Scientist: The target is a bacterial CBS protein, annotated as cystathionine beta-synthase: MSCCSEVMTPIEASSCCTPHDTVAHAAQAMRDSGCGCAPVVEDTEHLKLVGVVTERDVCCGGAADDRRASEVRVEKIMRPVSACCGASEPVEEARRKLHEQRATCLPVADKAGGCCGTVSVHGLEKW

The starting binder is a nanobody: DVQLVESGGGLVQPGGSLRLSCVASGFTFQFYAVGWVRQAPGKGLEWVSEIDVIGTTNYADSVKGRFAISRDNAKNTLYLQMNRLKPEDTAVYYCARGELRRGRIGYAGQGTQVTVSS

Predicted starting complex, target first:
């Protein structure tokens, strides 16, 4: 039985953002990771998870108001972490959480609250 | 089997305080946002507060500054400290998991009655 850490897209500096980053940076992180969301971390050294930004957030929180993504900060549009997958949790739990949250992407965290990566509906289809 | 069990309700005078507790079981508590909703007599459910996976708290305007939500992941327990209670706070309070501010309740407990009356 595979766990989330074995199937996730691992976190990299280019795949996450901080609350002080621009929405443009968050959009680039989503593009580069191929996931429909970017984890928001307190800083890129410790990777403590503090929020999530989705493609819908970028659309509805910025573009819909005709604001430049380079001029809006992530903290203005990010959402709280309503659920995440534990790194050691089974993949089936990730599928259930994605369904329950009506989400295409969820962050993966360790027990200390550090972000390990993301799992997405598309990424899990081969499992 | 997901279970959420509330306690700590009761009768208090206006201006008083109560602390609600909710013990969770059957799921990995630390990886879910949890919170409180309430239902006053003859009314629908009203979102009160939530605390997310990392401890970020949010409150309805009607309780901000008076209520404090917290969680203890080691004990699988959610708390709501209610101060400066008003008669309008009278309700059944439910501990819940879901996107509560958006009105999506995945699981909820049986509730605990809070009555604020002279």

Where do they meet?

Colleague: The structures and binding effects here are all computed, and none is measured. Numbering is sequential along each chain, with no antibody scheme. Binder Phe31, Ala33 and Val53 form backbone hydrogen bonds with target Cys84, Ser82 and Val81, respectively. Around that loop, the target offers hydrophobic Leu49 and Val50 and charged Glu89, Lys97 and Glu100.

Scientist: The first step mutates the binder with Ile54Arg. What happens?

Colleague: Predicted binding is weaker. Ile54 rests against target Leu49 and Val50, whereas the arginine variant cannot be placed reliably. A long, charged side chain probably suits that hydrophobic patch poorly.

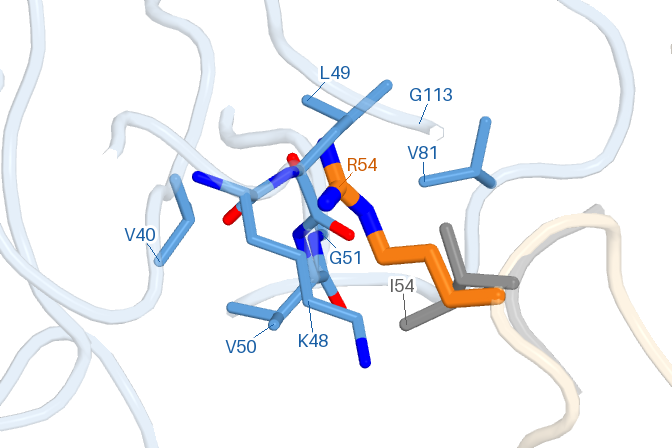
Ile54Arg is overlaid on the earlier pose near target Leu49 and Val50, with the old side chain gray, the new one orange and target residues blue. Only one of the repeated predictions is pictured each time, with dashes for its possible hydrogen bonds; the text goes by what most predictions agree on, which may be fewer bonds.

Scientist: What about Asp52Leu, again from the start?

Colleague: The modelled interface deteriorates. Asp52 touches target Pro80 and hydrogen-bonds to the backbone of Val81. Leucine's side chain cannot make that bond, but with no dependable model of the complex, the cause stays open.

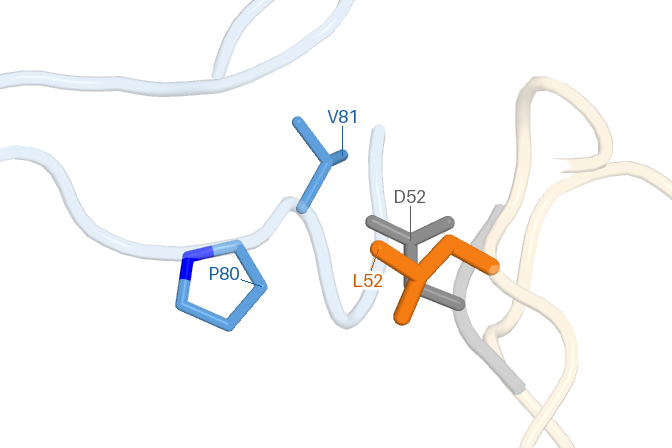
Asp52Leu is shown beside target Pro80 and Val81.

Scientist: And Arg104Trp?

Colleague: It is predicted to be damaging. Binder Arg104 lies against target Arg102, bringing two positive charges together. Removing one might seem helpful, yet the tryptophan variant has no convincing placement, and the contacts do not explain why.

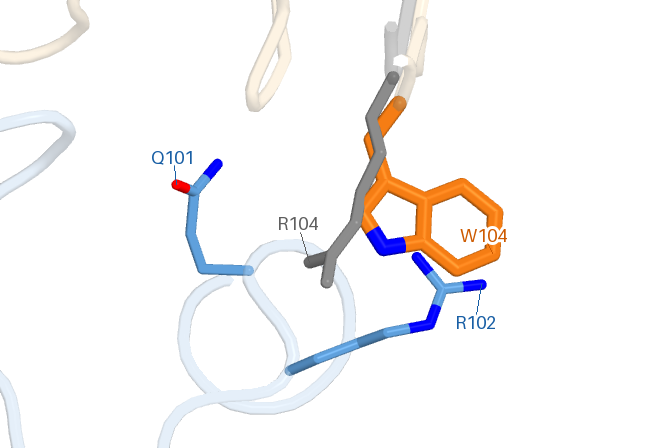
Arg104Trp appears with target Gln101 and Arg102.

Scientist: How does Phe31Leu fare?

Colleague: Predicted binding weakens, so the start remains the running best. Phe31 nestles against target Cys84, Gly86 and Glu89, while leucine's contacts are uncertain. Both are hydrophobic, which suggests that the broad, flat ring matters on this surface.

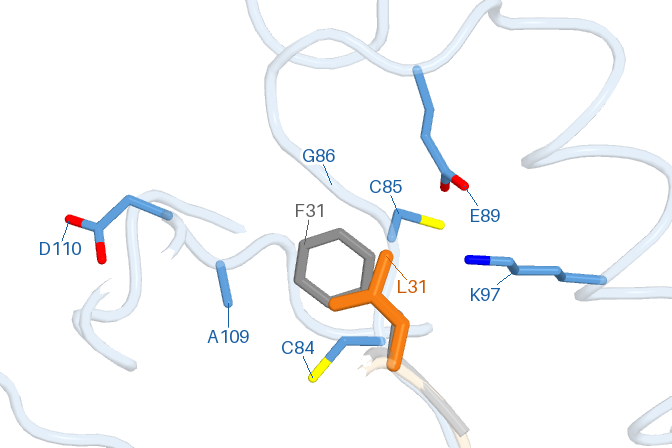
Phe31Leu is drawn with target Cys84, Gly86 and Glu89.

Scientist: What does Gly106Glu do?

Colleague: The modelled interface improves, making this the running best. Glycine has no lasting target contact, but glutamate reaches target Gln101 with a hydrogen bond. Binder Tyr32 also gains one to target Glu100, while binder Arg104 stops resting on target Arg102. The added bonds plausibly outweigh the repulsion between the new glutamate and target Glu100.

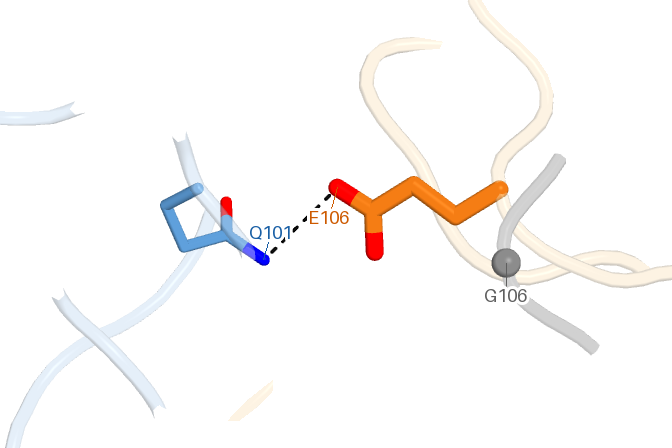
Gly106Glu is shown near target Gln101.

Scientist: On that background, what comes of Ala33Ser with Glu106Asn?

Colleague: Predicted binding is much weaker. Ala33 fits against target Ser82 and shares a backbone hydrogen bond with it, while Glu106 bonds to target Gln101. The variant has no trustworthy bound structure. A hydroxyl might disturb the close fit, or the shorter asparagine might fall short, but the effects cannot be separated.

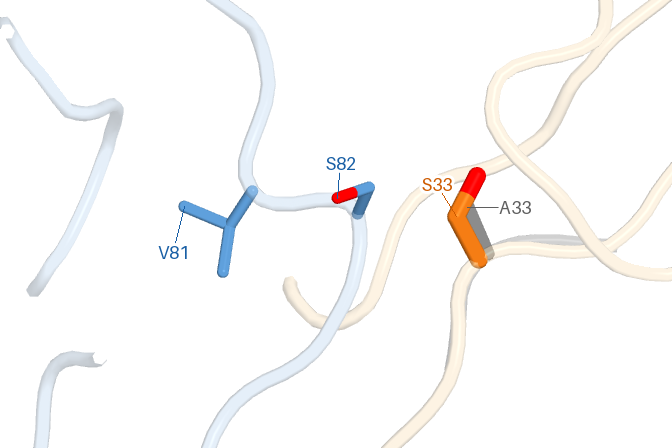
Ala33Ser appears beside target Val81 and Ser82.

Scientist: And Tyr32Phe with Ile54Leu?

Colleague: The pair is predicted to be damaging. Tyr32 lies against target Ala83 and Lys97 and hydrogen-bonds to Arg96 and Glu100. Phenylalanine lacks its hydroxyl, and leucine reshapes the side chain facing target Leu49 and Val50. Either could matter, and how this variant sits is unresolved.

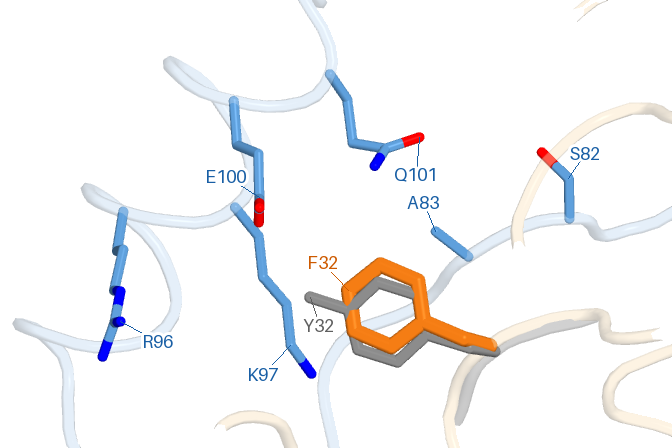
Tyr32Phe is drawn among target Ala83, Arg96, Lys97 and Glu100.

Scientist: The next step is Asp52Ala. How does it compare?

Colleague: Predicted binding is stronger, and Ala52 joins Glu106 in the running best. By now Asp52 only grazes target Pro80 and Val81, as does alanine. Binder Ile54 trades contact with target Val50 for Lys48 and Gly113. The benefit may come from that shift, or from shedding a charge with no good partner.

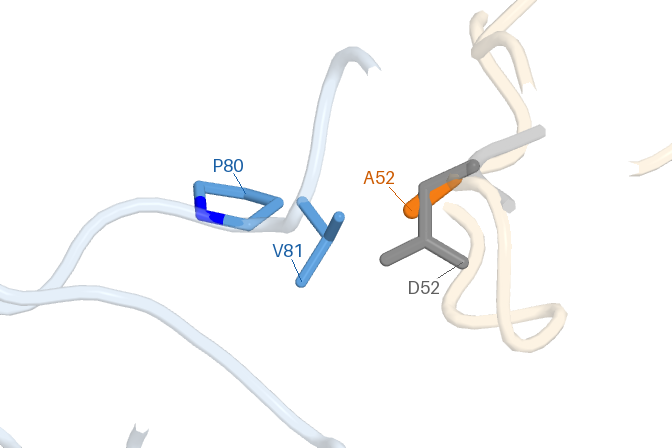
Asp52Ala is shown with target Pro80 and Val81.

Scientist: What about Ile54Pro?

Colleague: It is predicted to be advantageous and is carried forward. Proline touches the same target residues, Lys48, Leu49 and Gly113, while binder Val53 loses contact with target Ala83. The contacts do not explain the gain, although proline may steady the loop by restricting its backbone.

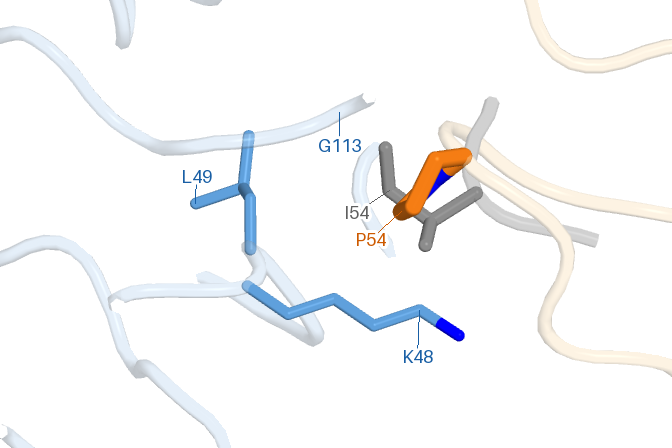
Ile54Pro appears with target Lys48, Leu49 and Gly113.

Scientist: What follows from Tyr32Arg?

Colleague: The modelled interface deteriorates sharply. Arginine forms salt bridges with target Glu93 and Glu100, but sits near positive Lys97 and gives up tyrosine's contact with Ala83 and bond to Arg96. Binder Thr28 loses its bond to target Lys97, and binder Pro54 its contact with target Gly113. The salt bridges, plus new contacts from binder Phe31 and Arg104, apparently cannot replace tyrosine's fit among these mixed charges.

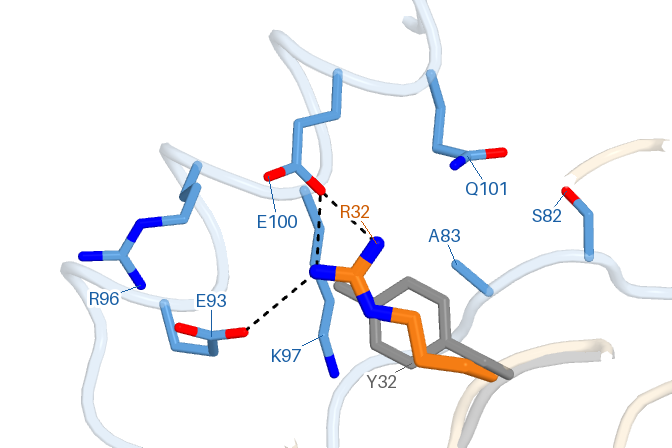
Tyr32Arg is drawn among target Glu93, Arg96, Lys97 and Glu100.

Scientist: And Thr28Arg?

Colleague: Predicted binding is far weaker. Threonine hydrogen-bonds to both target Glu89 and Lys97. Arginine lies against Glu89 in a salt bridge but loses the lysine bond, while binder Arg102 comes against target Arg79. A hydroxyl, which can both donate and accept, seems better suited to serving two oppositely charged partners.

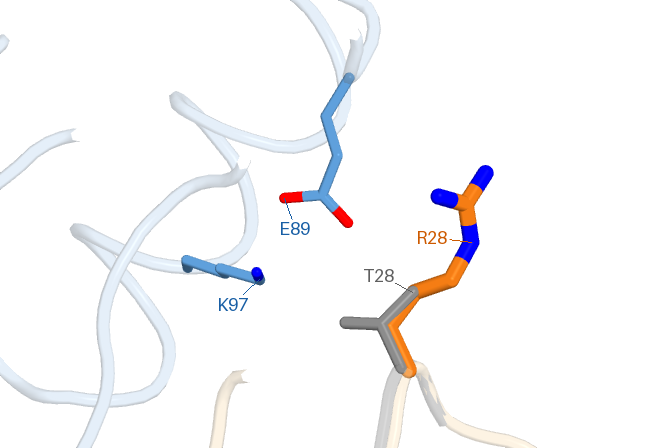
Thr28Arg is shown with target Glu89 and Lys97.

Scientist: How do Ala33Trp and Ala52Leu do together?

Colleague: They are predicted to be severely damaging. Ala33 sits snugly at target Ser82, and Ala52 skims target Pro80 and Val81; with both replaced, no reliable complex emerges. Tryptophan could crowd the backbone pairing, but Leu52 is also unfavorable in its earlier step, so neither takes sole blame.

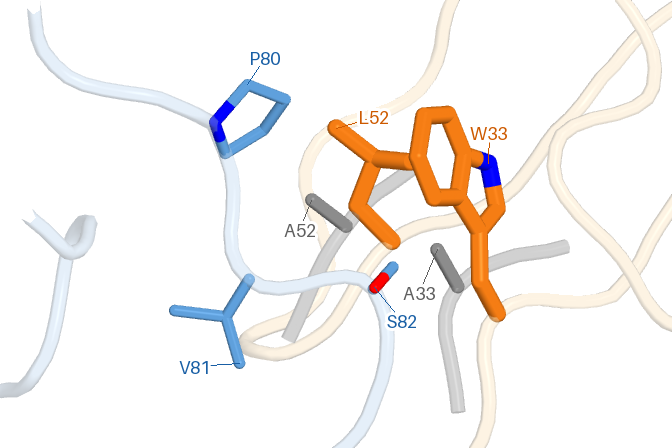
Ala33Trp and Ala52Leu appear along target Pro80, Val81 and Ser82.

Scientist: What about Gln30Ser with Pro54Asp?

Colleague: The modelled interface deteriorates, so the running best keeps Gln30 and Pro54. Serine loses a faint contact with target Lys111, and aspartate touches target Val50 instead of Lys48, Leu49 and Gly113. Binder Val53 regains target Ala83, but binder Thr28 loses both hydrogen bonds. Placing a charge against valine may be costly, though neither mutation is isolated.

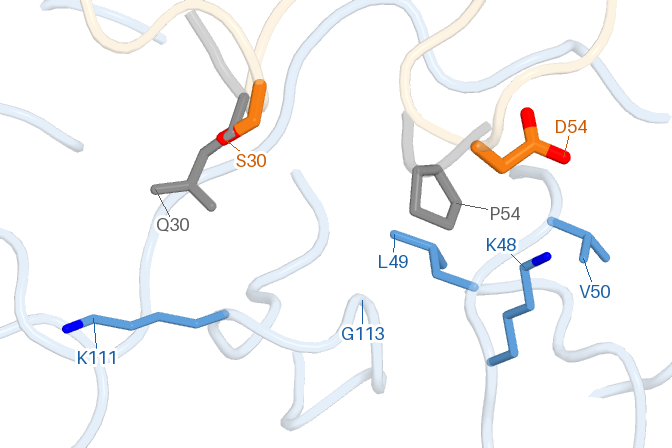
Pro54Asp and Gln30Ser are drawn with target Lys48, Leu49, Val50 and Lys111.

Scientist: And Ala52Tyr with Pro54Ala?

Colleague: Predicted binding is stronger, and both enter the running best. Tyr52 settles against target Pro80 and Val81, which alanine hardly reaches, while Ala54 only brushes target Lys48, Leu49 and Val50. Binder Gln30 gains a hydrogen bond to the backbone of target Lys111, and binder Glu99 loses a salt bridge with target Arg79. Aromatic rings often sit well on proline, which may help here, but the credit belongs to the pair.

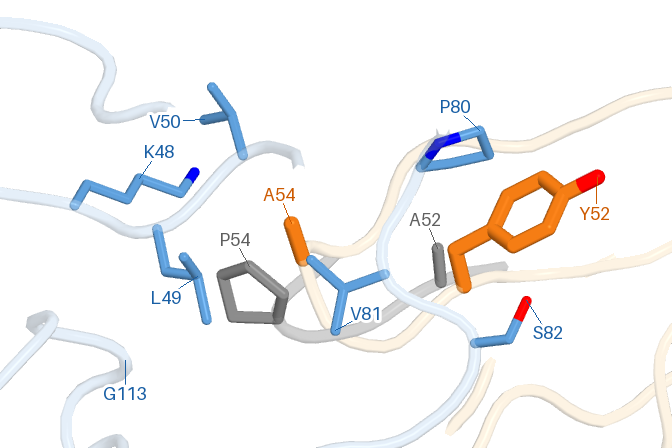
Pro54Ala and Ala52Tyr are shown with target Leu49, Val50, Pro80 and Val81.

Scientist: What happens with Phe31Tyr and Val53Trp?

Colleague: The modelled interface deteriorates greatly. Phe31 and Val53 combine close packing with backbone bonds to target Cys84 and Val81, respectively, and the variant's position is uncertain. Extra bulk at either site could push those backbones apart.

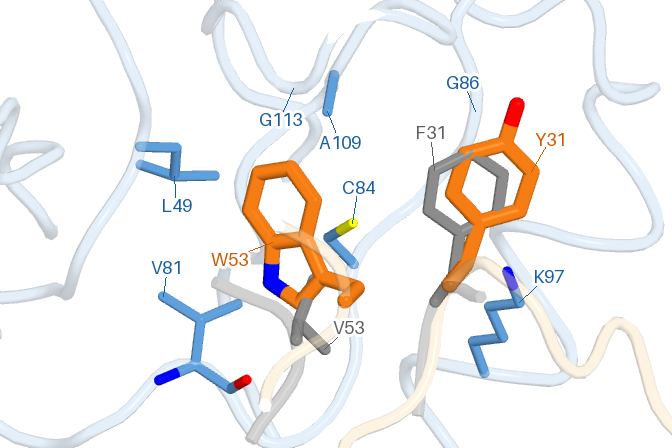
Phe31Tyr and Val53Trp appear with target Val81, Cys84 and Gly86.

Scientist: And Phe31Gln with Arg104Tyr?

Colleague: Predicted binding is much weaker. Phe31 covers target Cys84, Gly86 and Glu89, whereas Arg104 scarcely reaches target Gln101. The new contacts cannot be assigned with confidence. Losing the phenylalanine ring is a plausible cause, but single mutations at both positions are also unfavorable, so either may contribute.

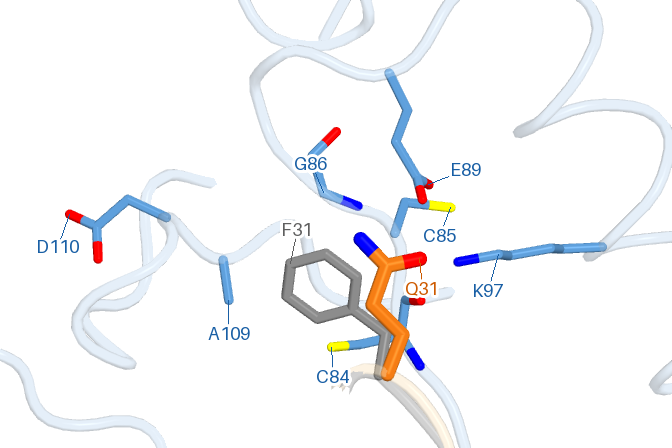
Phe31Gln is overlaid on the earlier pose near target Cys84, Gly86 and Glu89.

Scientist: Which design is best overall?

Colleague: The one carrying Asp52Tyr, Ile54Ala and Gly106Glu. Its predicted binding is far stronger than the start's, and its interface is confidently modelled. Its sequence is: DVQLVESGGGLVQPGGSLRLSCVASGFTFQFYAVGWVRQAPGKGLEWVSEIYVAGTTNYADSVKGRFAISRDNAKNTLYLQMNRLKPEDTAVYYCARGELRRGRIEYAGQGTQVTVSS

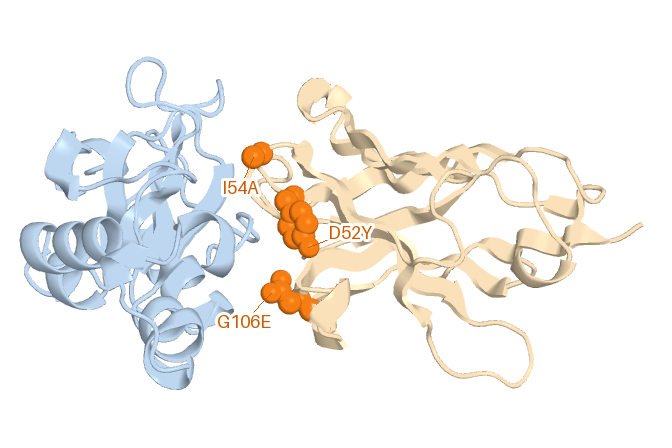
The final complex shows the target in pale blue and the binder in pale orange, with side chains that differ from the start as orange spheres.

Scientist: So what does this target want from a binder?

Colleague: The predictions favor preserving the backbone bonds from binder positions 31, 33 and 53 to the target's Val81 to Cys84 stretch, with a flat phenylalanine, a small alanine and a compact valine. Around that core they favor hydrogen-bonding side chains: Thr28 for target Glu89 and Lys97, Tyr32 for target Arg96 and Glu100, Gln30 for the backbone of target Lys111, and Glu106 for target Gln101.

At binder positions 52 and 54, tyrosine paired with alanine does best, ahead of alanine paired with proline, suggesting that 54 prefers something compact and uncharged. Binder Arg104 is worth keeping, though its contacts do not show why.

The predictions disfavor leucine at 31 or 52, charge at 54, and arginine at 28 or 32 even when it adds salt bridges. They also argue against bulk at 33 and 53, although that evidence comes only from paired mutations.